# What does this target want from a nanobody?

The target is the phosphopantetheine-binding protein from *Burkholderia pseudomallei*.

Target sequence: WRGGARARTLRRIEGGAQPRGQAARTALQRELADLWERLLQVGQIGVTDDFFVLGGQSLKAIEMVAEVGRRYGVKIQLRQFYENPTIRYLETLLTERA

Starting nanobody sequence: QVKLEESGGGLVQAGGSLRLSCAASGSTFSIAFMGWFRQAPGKEREFVADINSFNGYIYYADSVKGRFTIYRDNYKNTVYLQMNSLKPEDTAVYYCNAEGYLDFEEYWGQGTQVTVSS

Backbone model:
Amino acid sequence: WRGGARARTLRRIEGGAQPRGQAARTALQRELADLWERLLQVGQIGVTDDFFVLGGQSLKAIEMVAEVGRRYGVKIQLRQFYENPTIRYLETLLTERA
Amino acid sequence: QVKLEESGGGLVQAGGSLRLSCAASGSTFSIAFMGWFRQAPGKEREFVADINSFNGYIYYADSVKGRFTIYRDNYKNTVYLQMNSLKPEDTAVYYCNAEGYLDFEEYWGQGTQVTVSS
Repeated sequence: WRGGARARTLRRIEGGAQPRGQAARTALQRELADLWERLLQVGQIGVTDDFFVLGGQSLKAIEMVAEVGRRYGVKIQLRQFYENPTIRYLETLLTERA
Repeated sequence: QVKLEESGGGLVQAGGSLRLSCAASGSTFSIAFMGWFRQAPGKEREFVADINSFNGYIYYADSVKGRFTIYRDNYKNTVYLQMNSLKPEDTAVYYCNAEGYLDFEEYWGQGTQVTVSS
């Protein structure tokens, strides 16, 4: 899977560049950013970026939470994710289960 | 809107089996995941198993893997949980859960008590 094609969608949001989220700092954050990059076809995903602002949609959210469950053994419900749809929040959910 | 109706709970001896059922009605085409959670006294509700409505993939919590089987009757909008080799620590209220992908709402049954005696 390759990102890149969706980076142009992000550049149309505001002023030629999206508001910057924090860069990934942990291995888990990097893994989640790679997953989102693949699903959303965008690069340079910050850990505070909103999944739905990045071009996410209901079906991609289903795929995302299903893959997280498969990889990390944690069930994340769609509403839980919808209310705070960021990598940073996902990371808190995954690390609290450890 | 989705309505969930559960049945099949009860009292069983350790090592025994039970089958729970959950019938969904209403806007069932909008369900992304359907499955089961449980809550033991004094504990937080925990995930047990679910089925992805789009690809049929099934996911189990580690604590029930190999003992519980979730399946869906294509004949009905009904999900079953076959619980084998039951242990006292499986004692809980079991809740059917459905997740809507159009409205991002969670739908819950009333819960059914499962009690496993030693």

Nothing here has been measured in a binding experiment: the structures and the effects of every change are computed predictions.

## Y101L with E106K

Our first reference is the starting design. Its Tyr101, in the third variable loop (CDR3), packs on the target's Leu59 and Ile62, and its backbone hydrogen-bonds to the target's Ser58. The binder's Glu106, in the same loop, lies against the target's Gln77 and Arg79. If we introduced Y101L and E106K together, should we expect the binder to improve?

No, we should expect a large decline, and the reference stays. The model cannot settle on a placement for this variant, so there are no new contacts to read. Charge may contribute, since Lys106 would bring a positive charge towards the target's positive Arg79. The pair does not tell us how much each substitution matters.

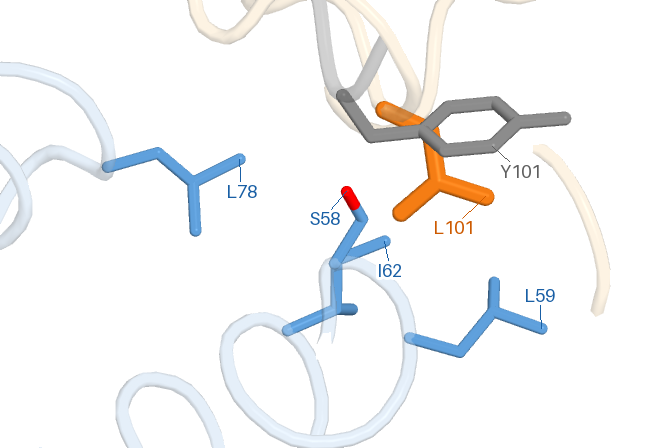
Close-up of Y101L laid onto the earlier design's pose, with the old side chain in gray, the new one in orange and the target's Ser58, Leu59, Ile62 and Leu78 in blue. In every panel, a dashed line is a polar contact in that particular model; the description keeps to bonds found in a majority of the models.

## G100N with E106Q

Stay in CDR3. The binder's Gly100 only grazes the target's Leu78, while Glu106 again rests on Gln77 and Arg79. True or false: relative to the reference, G100N plus E106Q would favor binding to the target?

False; the pair is predicted to disfavor binding, and by a wide margin. The reference holds. Once more, no dependable arrangement of the two proteins emerges. Gln106 is neutral, so one plausible factor is the loss of a negative charge near the target's Arg79, though Asn100 arrives at the same time and could be just as responsible.

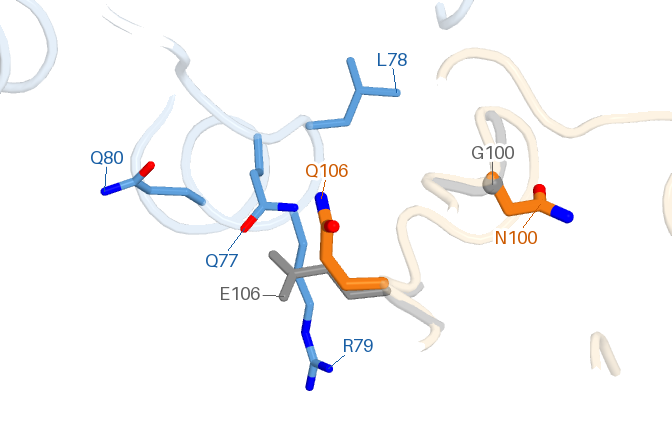
Close-up of E106Q and G100N laid onto the earlier design's pose, with the target's Gln77, Leu78, Arg79 and Gln80.

## F54W with Y101F

Now we pair two loops. Phe54, in the binder's CDR2, packs on the target's Leu59 and Ile62, and Tyr101 in CDR3 covers the same two residues. If F54W and Y101F went into the binder, would the complex with the target be more or less stable?

Much less stable, according to the prediction, so the reference is unchanged. The variant has no pose we can rely on. Do the contacts tell us why? Not really: both replacements are still aromatic, and the hydrogen bond to the target's Ser58 comes from the backbone at 101, not from the side chain being replaced.

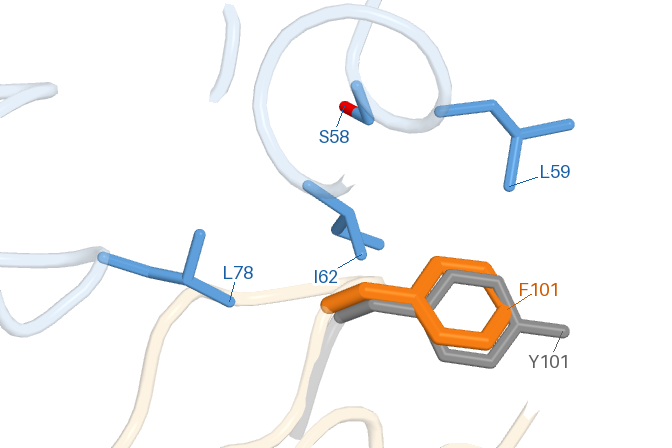
Close-up of Y101F, with the target's Ser58, Leu59, Ile62 and Leu78.

## A32F with F33Y

Turn to CDR1. The binder's small Ala32 touches only the target's Ile62. Its neighbor Phe33 does more, packing on Ile62, Val65, Ala66 and Leu78. I'd be much obliged if someone could tell me: do A32F and F33Y together improve the affinity of this binder for the target?

Yes, affinity is predicted to improve, and this variant becomes the reference. The pose shifts, and Phe32 now covers the target's Ile62, Val65, Ala66 and Leu78. Tyr33 moves to Lys75 and Ile76, where its side chain hydrogen-bonds to the backbone of Ile76. Elsewhere, the binder's Asn55 gains a hydrogen bond to the backbone of Ala66 and Tyr57 reaches Gly73, while Phe54 lets go of Leu59. The likely logic is a division of labor: a greasy ring for the greasy patch, and a ring with a polar hydroxyl for the loop.

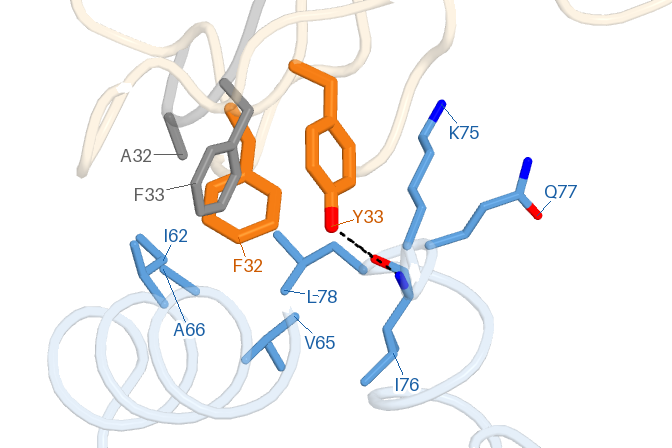
Close-up of F33Y and A32F, with the target's Ile62, Val65, Ala66, Lys75, Ile76, Gln77 and Leu78.

## Y33F with N55D

In the new reference, Tyr33 packs on the target's Lys75 and Ile76 and hydrogen-bonds to the backbone of Ile76. Asn55, in CDR2, hydrogen-bonds through its side chain to the backbone of the target's Ala66. Would Y33F and N55D disrupt binding to the target?

Yes, binding is predicted to be badly disrupted, and the reference remains. The model offers no trustworthy pose. Phe has no hydroxyl, so it cannot make Tyr33's hydrogen bond, which probably hurts. How much Asp55 adds to the damage is unknown.

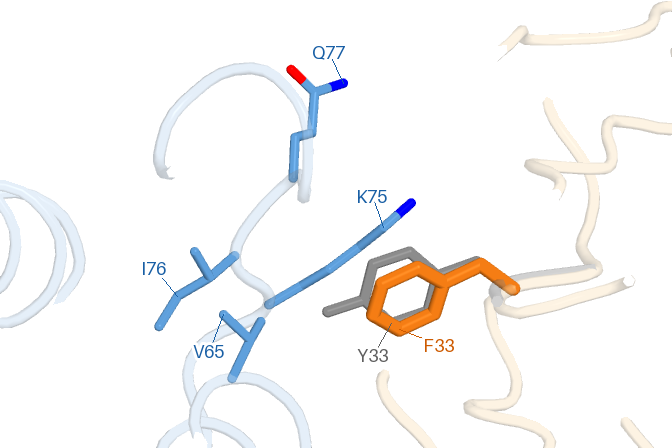
Close-up of Y33F laid onto the earlier design's pose, with the target's Val65, Lys75, Ile76 and Gln77.

## D50R with E105A

The binder's Asp50, in CDR2, packs on the target's Lys75 and forms a salt bridge with it. Glu105, in CDR3, has no lasting contact with the target in this reference. I'm sorry to bother the back row, but could you say whether D50R with E105A is a favorable change?

Unfavorable, and strongly so by prediction; we keep the reference. Where the binder would sit is left unresolved. The suspect is easy to name, if not to convict: Arg50 would set a positive charge against the positive Lys75, replacing attraction with repulsion.

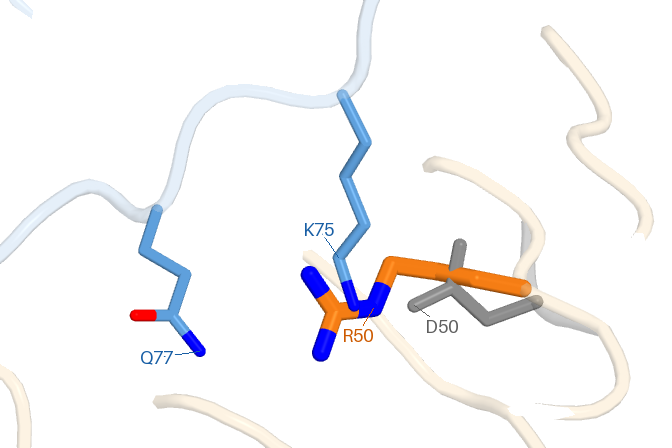
Close-up of D50R laid onto the earlier design's pose, with the target's Lys75 and Gln77.

## F32L with Y101F

Phe32 now covers four of the target's residues: Ile62, Val65, Ala66 and Leu78. Tyr101 packs on Ile62 alone. If we introduced F32L and Y101F, both still greasy, should we expect the binder to improve?

No, expect a steep decline; the reference survives. The prediction gives no clear docking for this variant. Leu is smaller than Phe and has no ring, so it probably covers that patch less well. Still, Y101F has now appeared in two variants that fare far worse, so it isn't cleared either.

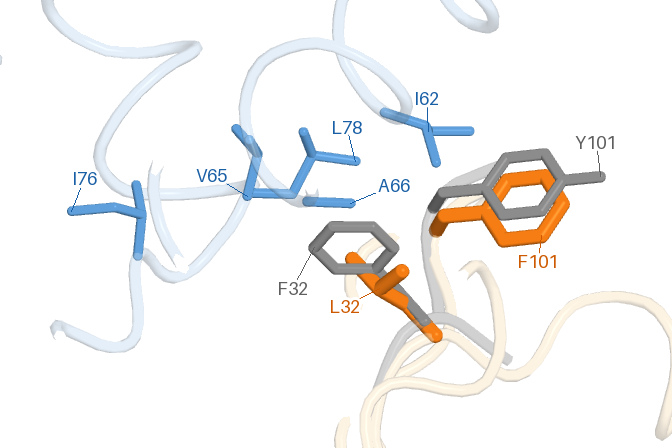
Close-up of F32L and Y101F, with the target's Ile62, Val65, Ala66, Ile76 and Leu78.

## F32L with E105G

Here is F32L again in different company. Phe32 covers the same four target residues, and Glu105 has no steady contact to lose. True or false: relative to the reference, this pair would favor binding?

False; it is predicted to disfavor binding heavily, and the reference stands. Again the model commits to no pose. With a partner that wasn't touching the target, the smaller, ringless Leu32 looks the likelier cause. That is suggestive, not proof, because Gly105 could also change how the loop behaves.

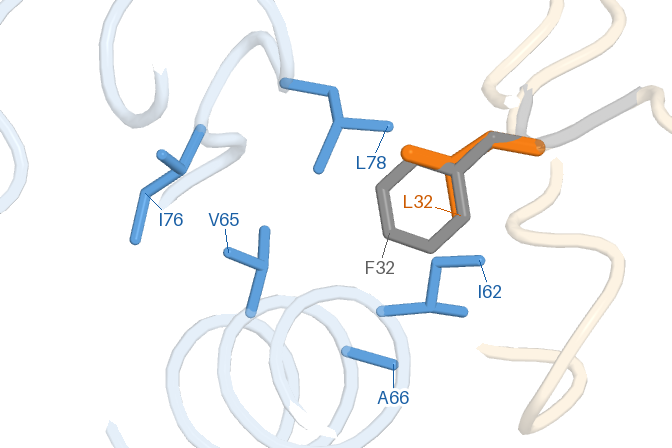
Close-up of F32L laid onto the earlier design's pose, with the target's Ile62, Val65, Ala66, Ile76 and Leu78.

## F32V with Y59Q

Let us shrink position 32 further. Phe32 holds its four-residue patch, while Tyr59, in CDR2, packs on the target's Gly69, Val74 and Lys75. If F32V and Y59Q went into the binder, would the complex be more or less stable?

Less stable, the prediction says, so the reference is kept. This time there is a pose to examine, and it has shifted. Val32 reaches only the target's Ile62, and Gln59 only Gly69. Tyr33 swaps Lys75 and Ile76 for Leu78, losing its hydrogen bond, while the binder's Phe37 and Asn97 pick up Gln77. Two smaller side chains without rings probably cover too little of the target, and the gains don't seem to make up for it.

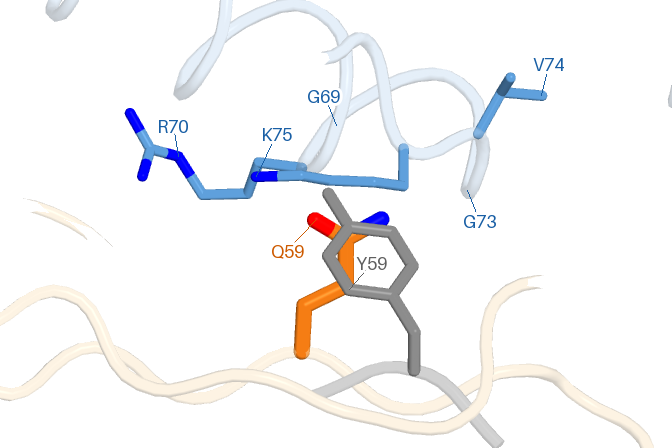
Close-up of Y59Q, with the target's Gly69, Arg70, Gly73, Val74 and Lys75.

## N55Y with E105Y

Tyrosine has served us well at position 33, so why not elsewhere? Asn55 hydrogen-bonds to the backbone of the target's Ala66; Glu105 makes no steady contact. I'd be grateful to hear whether N55Y and E105Y improve the affinity of this binder.

No, affinity is predicted to drop sharply, and the reference is retained. No convincing complex forms in the model. Tyr is far bulkier than Asn and is unlikely to fit the same spot or keep the same hydrogen bond. Tyr105 comes along too, so the inference stays tentative.

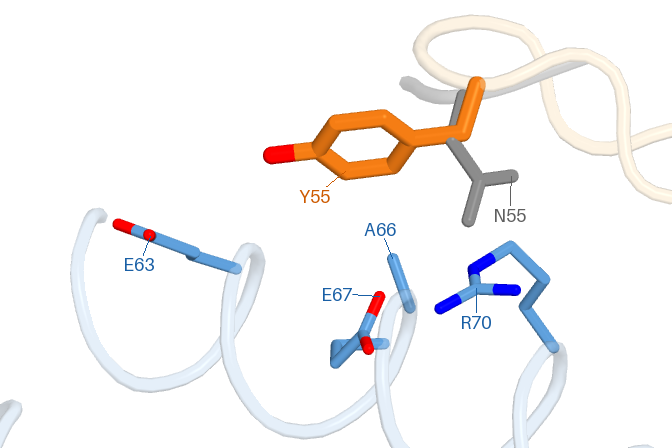
Close-up of N55Y laid onto the earlier design's pose, with the target's Glu63, Ala66, Glu67 and Arg70.

## D50L with E105S

Back to the salt bridge between the binder's Asp50 and the target's Lys75. This time we don't reverse the charge, we remove it, while Glu105, still without a lasting contact, becomes Ser. Would D50L and E105S disrupt binding?

Yes, severe disruption is predicted, and the reference does not move. The binder's position cannot be assigned with any confidence. Leu50 has no charge to offer Lys75, so the lost salt bridge is the probable reason, with the usual caution about a paired change.

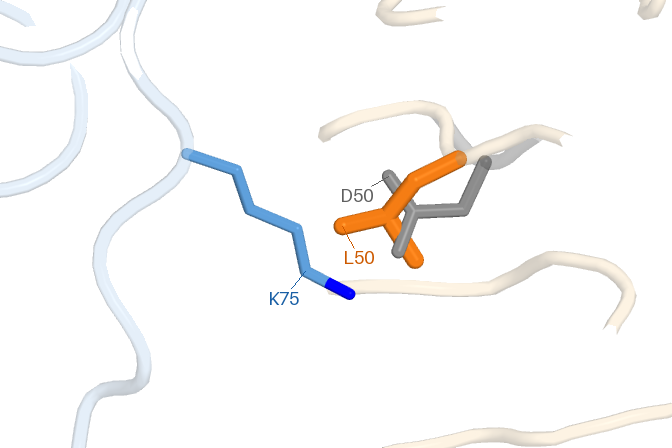
Close-up of D50L laid onto the earlier design's pose, with the target's Lys75.

## Y33W with E106L

Would a larger ring serve position 33 better? Tyr33 packs on the target's Lys75 and Ile76 and hydrogen-bonds to the backbone of Ile76. Glu106 now merely skims Gln77. Could you say whether Y33W with E106L is a favorable change?

It is unfavorable, with a large predicted loss, so we return to the reference. The model has no firm answer for how this variant docks. Trp is bulkier than Tyr and lacks its hydroxyl, which may cost the fit at the target's loop. Leu106 may share the blame.

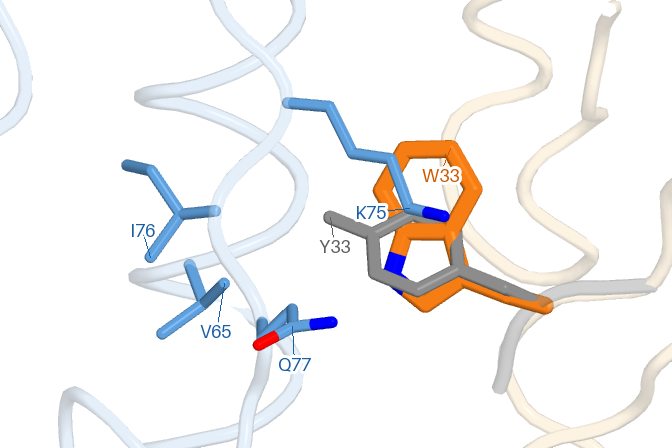
Close-up of Y33W laid onto the earlier design's pose, with the target's Val65, Lys75, Ile76 and Gln77.

## I58P with Y101W

Ile58, in CDR2, has no steady contact with the target. Tyr101, in CDR3, packs on the target's Ile62. If we introduced I58P and Y101W, should we expect the binder to improve?

Yes, improvement is expected, and this variant takes over as the reference. Trp101 packs on both Leu59 and Ile62 of the target. Pro58 still touches nothing there, but next to it Tyr59 gains a side-chain hydrogen bond to the backbone of Gly69. The broader ring of Trp probably covers the greasy helix surface better. What Pro58 contributes, if anything, is untested on its own.

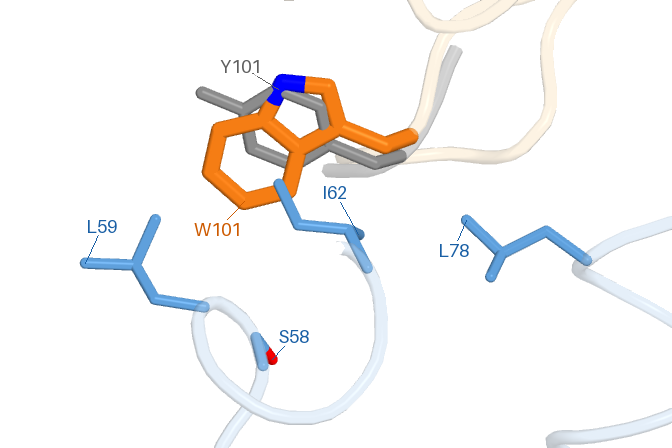
Close-up of Y101W, with the target's Ser58, Leu59, Ile62 and Leu78.

## Y57E with D103G

The binder's Tyr57, in CDR2, packs on the target's Arg70 and Gly73. Asp103, in CDR3, lightly brushes Arg79. True or false: Y57E, with its negative charge near Arg70, would favor binding when combined with D103G?

False; a large loss of binding is predicted, and the reference carries on. The complex has no well-defined pose. Whatever Glu57 might offer Arg70 in charge, it has no ring to pack there, and that may be what counts. Losing Asp103 could matter as well.

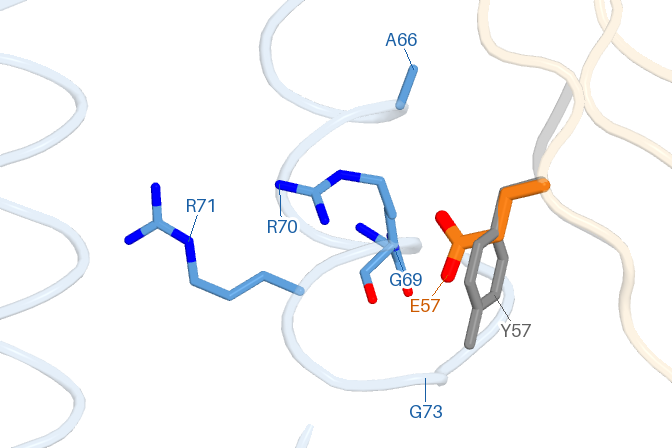
Close-up of Y57E laid onto the earlier design's pose, with the target's Ala66, Gly69, Arg70, Arg71 and Gly73.

## Y57W with E99M

So let us keep a ring at 57. Tyr57 packs on the target's Arg70 and Gly73, and Glu99, in CDR3, just meets Gln77 and Leu78. With Y57W and E99M in place, would the complex be more or less stable?

Far less stable, by the model's reckoning; the reference stays put. No pose can be trusted here either. The contacts don't explain this one. Trp57 may be too bulky, or the loss of charge at 99 may matter, and nothing separates the two.

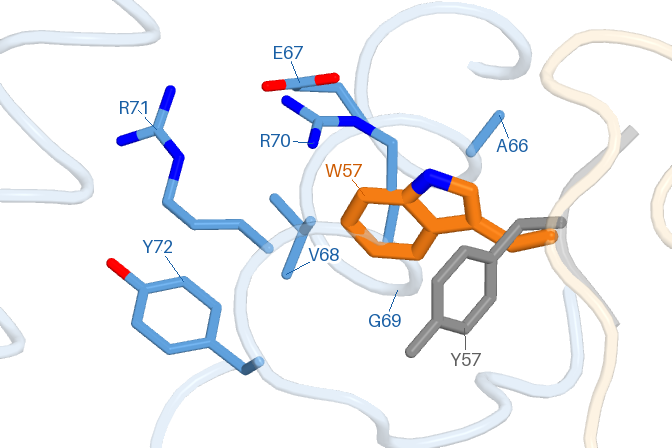
Close-up of Y57W laid onto the earlier design's pose, with the target's Ala66, Glu67, Val68, Gly69, Arg70, Arg71 and Tyr72.

## N52Q with Y57S

Two CDR2 residues change now. Asn52 makes only slight contact with the target's Ala66, and Tyr57 keeps its packing on Arg70 and Gly73. Would anyone venture whether N52Q and Y57S improve affinity?

They don't: affinity is predicted to fall a long way, and the reference is untouched. The model fails to find a stable home for the binder. Ser57 is tiny beside Tyr, so lost packing on Arg70 and Gly73 is a reasonable guess, although Gln52 is not excluded.

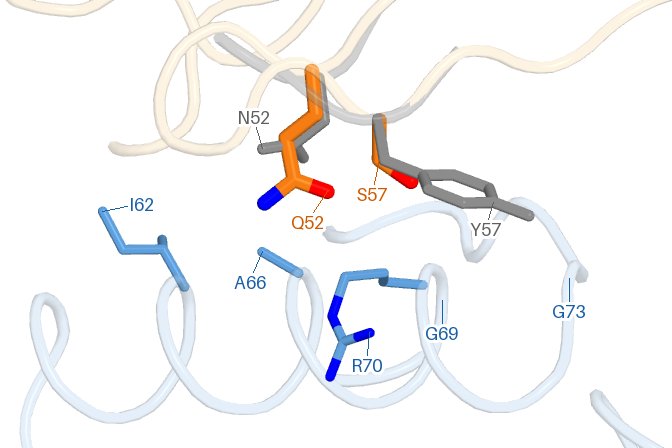
Close-up of Y57S and N52Q laid onto the earlier design's pose, with the target's Ile62, Ala66, Gly69, Arg70 and Gly73.

## W101F with E106Q

Trp101 packs on the target's Leu59 and Ile62, while Glu106 now has no steady contact. Would W101F and E106Q disrupt binding to the target?

Yes, a heavy disruption is predicted, so the reference keeps Trp101. Here a pose does appear, though shifted: Phe101 holds Ile62 but loses Leu59, and Gln106 touches nothing lasting. Because position 106 was idle beforehand, the smaller ring at 101 is the likelier cause, short of certainty.

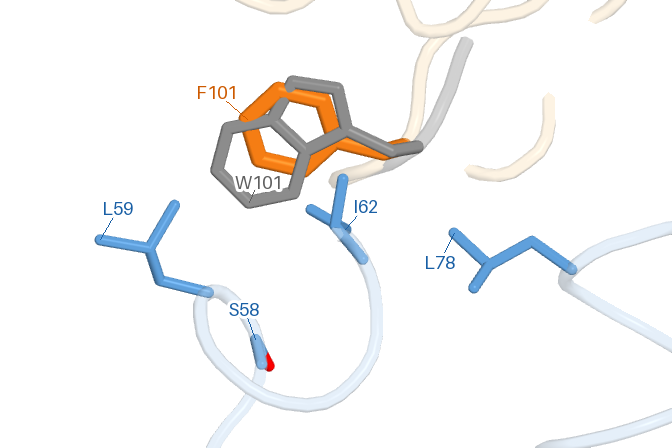
Close-up of W101F, with the target's Ser58, Leu59, Ile62 and Leu78.

## N52R with Y57K

What about positive charge in CDR2? Asn52 barely meets the target's Ala66, and Tyr57 packs on Arg70 and Gly73. Is N52R with Y57K a favorable change for binding?

No, it is predicted to be strongly unfavorable, and the reference persists. The variant is left without a credible pose. Lys57 gives up the ring and brings positive charge towards the target's positive Arg70, a poor match on both counts. Arg52 may add to the trouble.

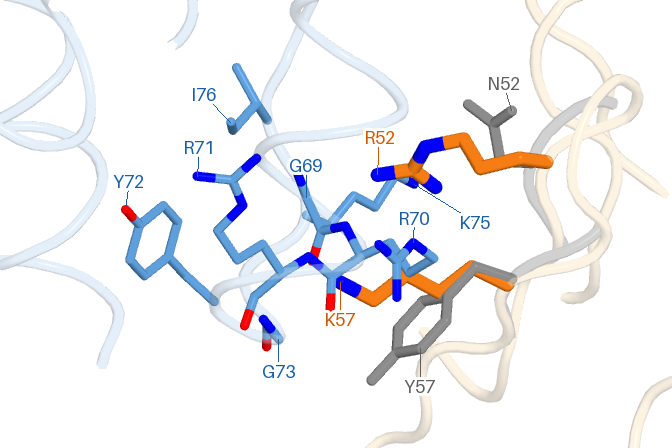
Close-up of N52R and Y57K laid onto the earlier design's pose, with the target's Gly69, Arg70, Arg71, Tyr72, Gly73, Lys75 and Ile76.

## D50Y with N52E

Asp50 still holds its salt bridge with the target's Lys75, and Asn52 still only skirts Ala66. If we introduced D50Y and N52E, moving the negative charge two positions along, should we expect the binder to improve?

No, expect a marked decline; the reference is not replaced. The model gives no secure placement. Tyr50 cannot form the salt bridge with Lys75, and Glu52 apparently doesn't make up for it, though Glu52 might do harm of its own.

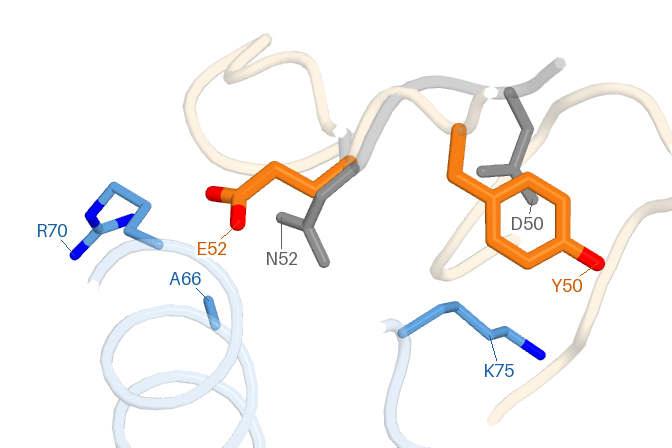
Close-up of D50Y and N52E, with the target's Ala66, Arg70 and Lys75.

## The design we are left with

The overall best is the reference carrying A32F, F33Y, I58P and Y101W. It is predicted to bind far better than the starting design.

Final nanobody sequence: QVKLEESGGGLVQAGGSLRLSCAASGSTFSIFYMGWFRQAPGKEREFVADINSFNGYPYYADSVKGRFTIYRDNYKNTVYLQMNSLKPEDTAVYYCNAEGWLDFEEYWGQGTQVTVSS

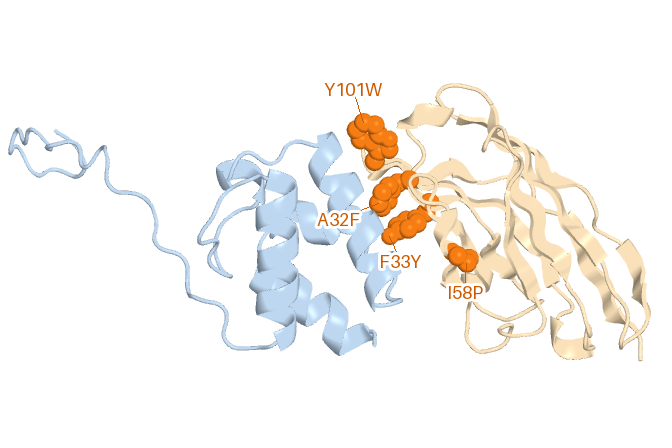
The whole final complex, with the target in pale blue, the binder in pale orange and the side chains that differ from the start as orange spheres.

## What this target wants from a binder

What should we take away? The predictions favor matching each part of the surface with its own kind of side chain.

The target's greasy helix patch, Ile62, Val65, Ala66 and Leu78, favors a large aromatic at binder position 32. Phe is in the reference, and every variant with Leu or Val there fares worse. Close by, position 101 favors Trp, which spans Leu59 and Ile62; Leu and Phe appear only in variants that do far worse. Phe54 and Phe104 add greasy contacts in the final model, but 54 is varied only once, and 104 never.

The loop at Lys75 and Ile76 asks for something more polar. Tyr is favored at 33, where both Phe and Trp come with large losses. Asp is favored at 50, opposite Lys75: Arg, Leu and Tyr all coincide with steep declines, so keep the negative charge there.

Along CDR2, Asn55 and Tyr57 look worth keeping. Asp and Tyr at 55, and Glu, Trp, Ser and Lys at 57, all sit in variants predicted to be far worse. Tyr59 also seems useful, on the evidence of a single paired variant.

How firm is this? Every variant changes two residues, so most lessons rest on repeated patterns, not isolated effects. Positions 52, 99, 100, 103, 105 and 106 touch the target little or not at all in the final model, yet no change there accompanies a gain. The cautious course is to leave them alone, avoid shrinking the aromatics, and avoid placing positive charge opposite Lys75 or Arg70.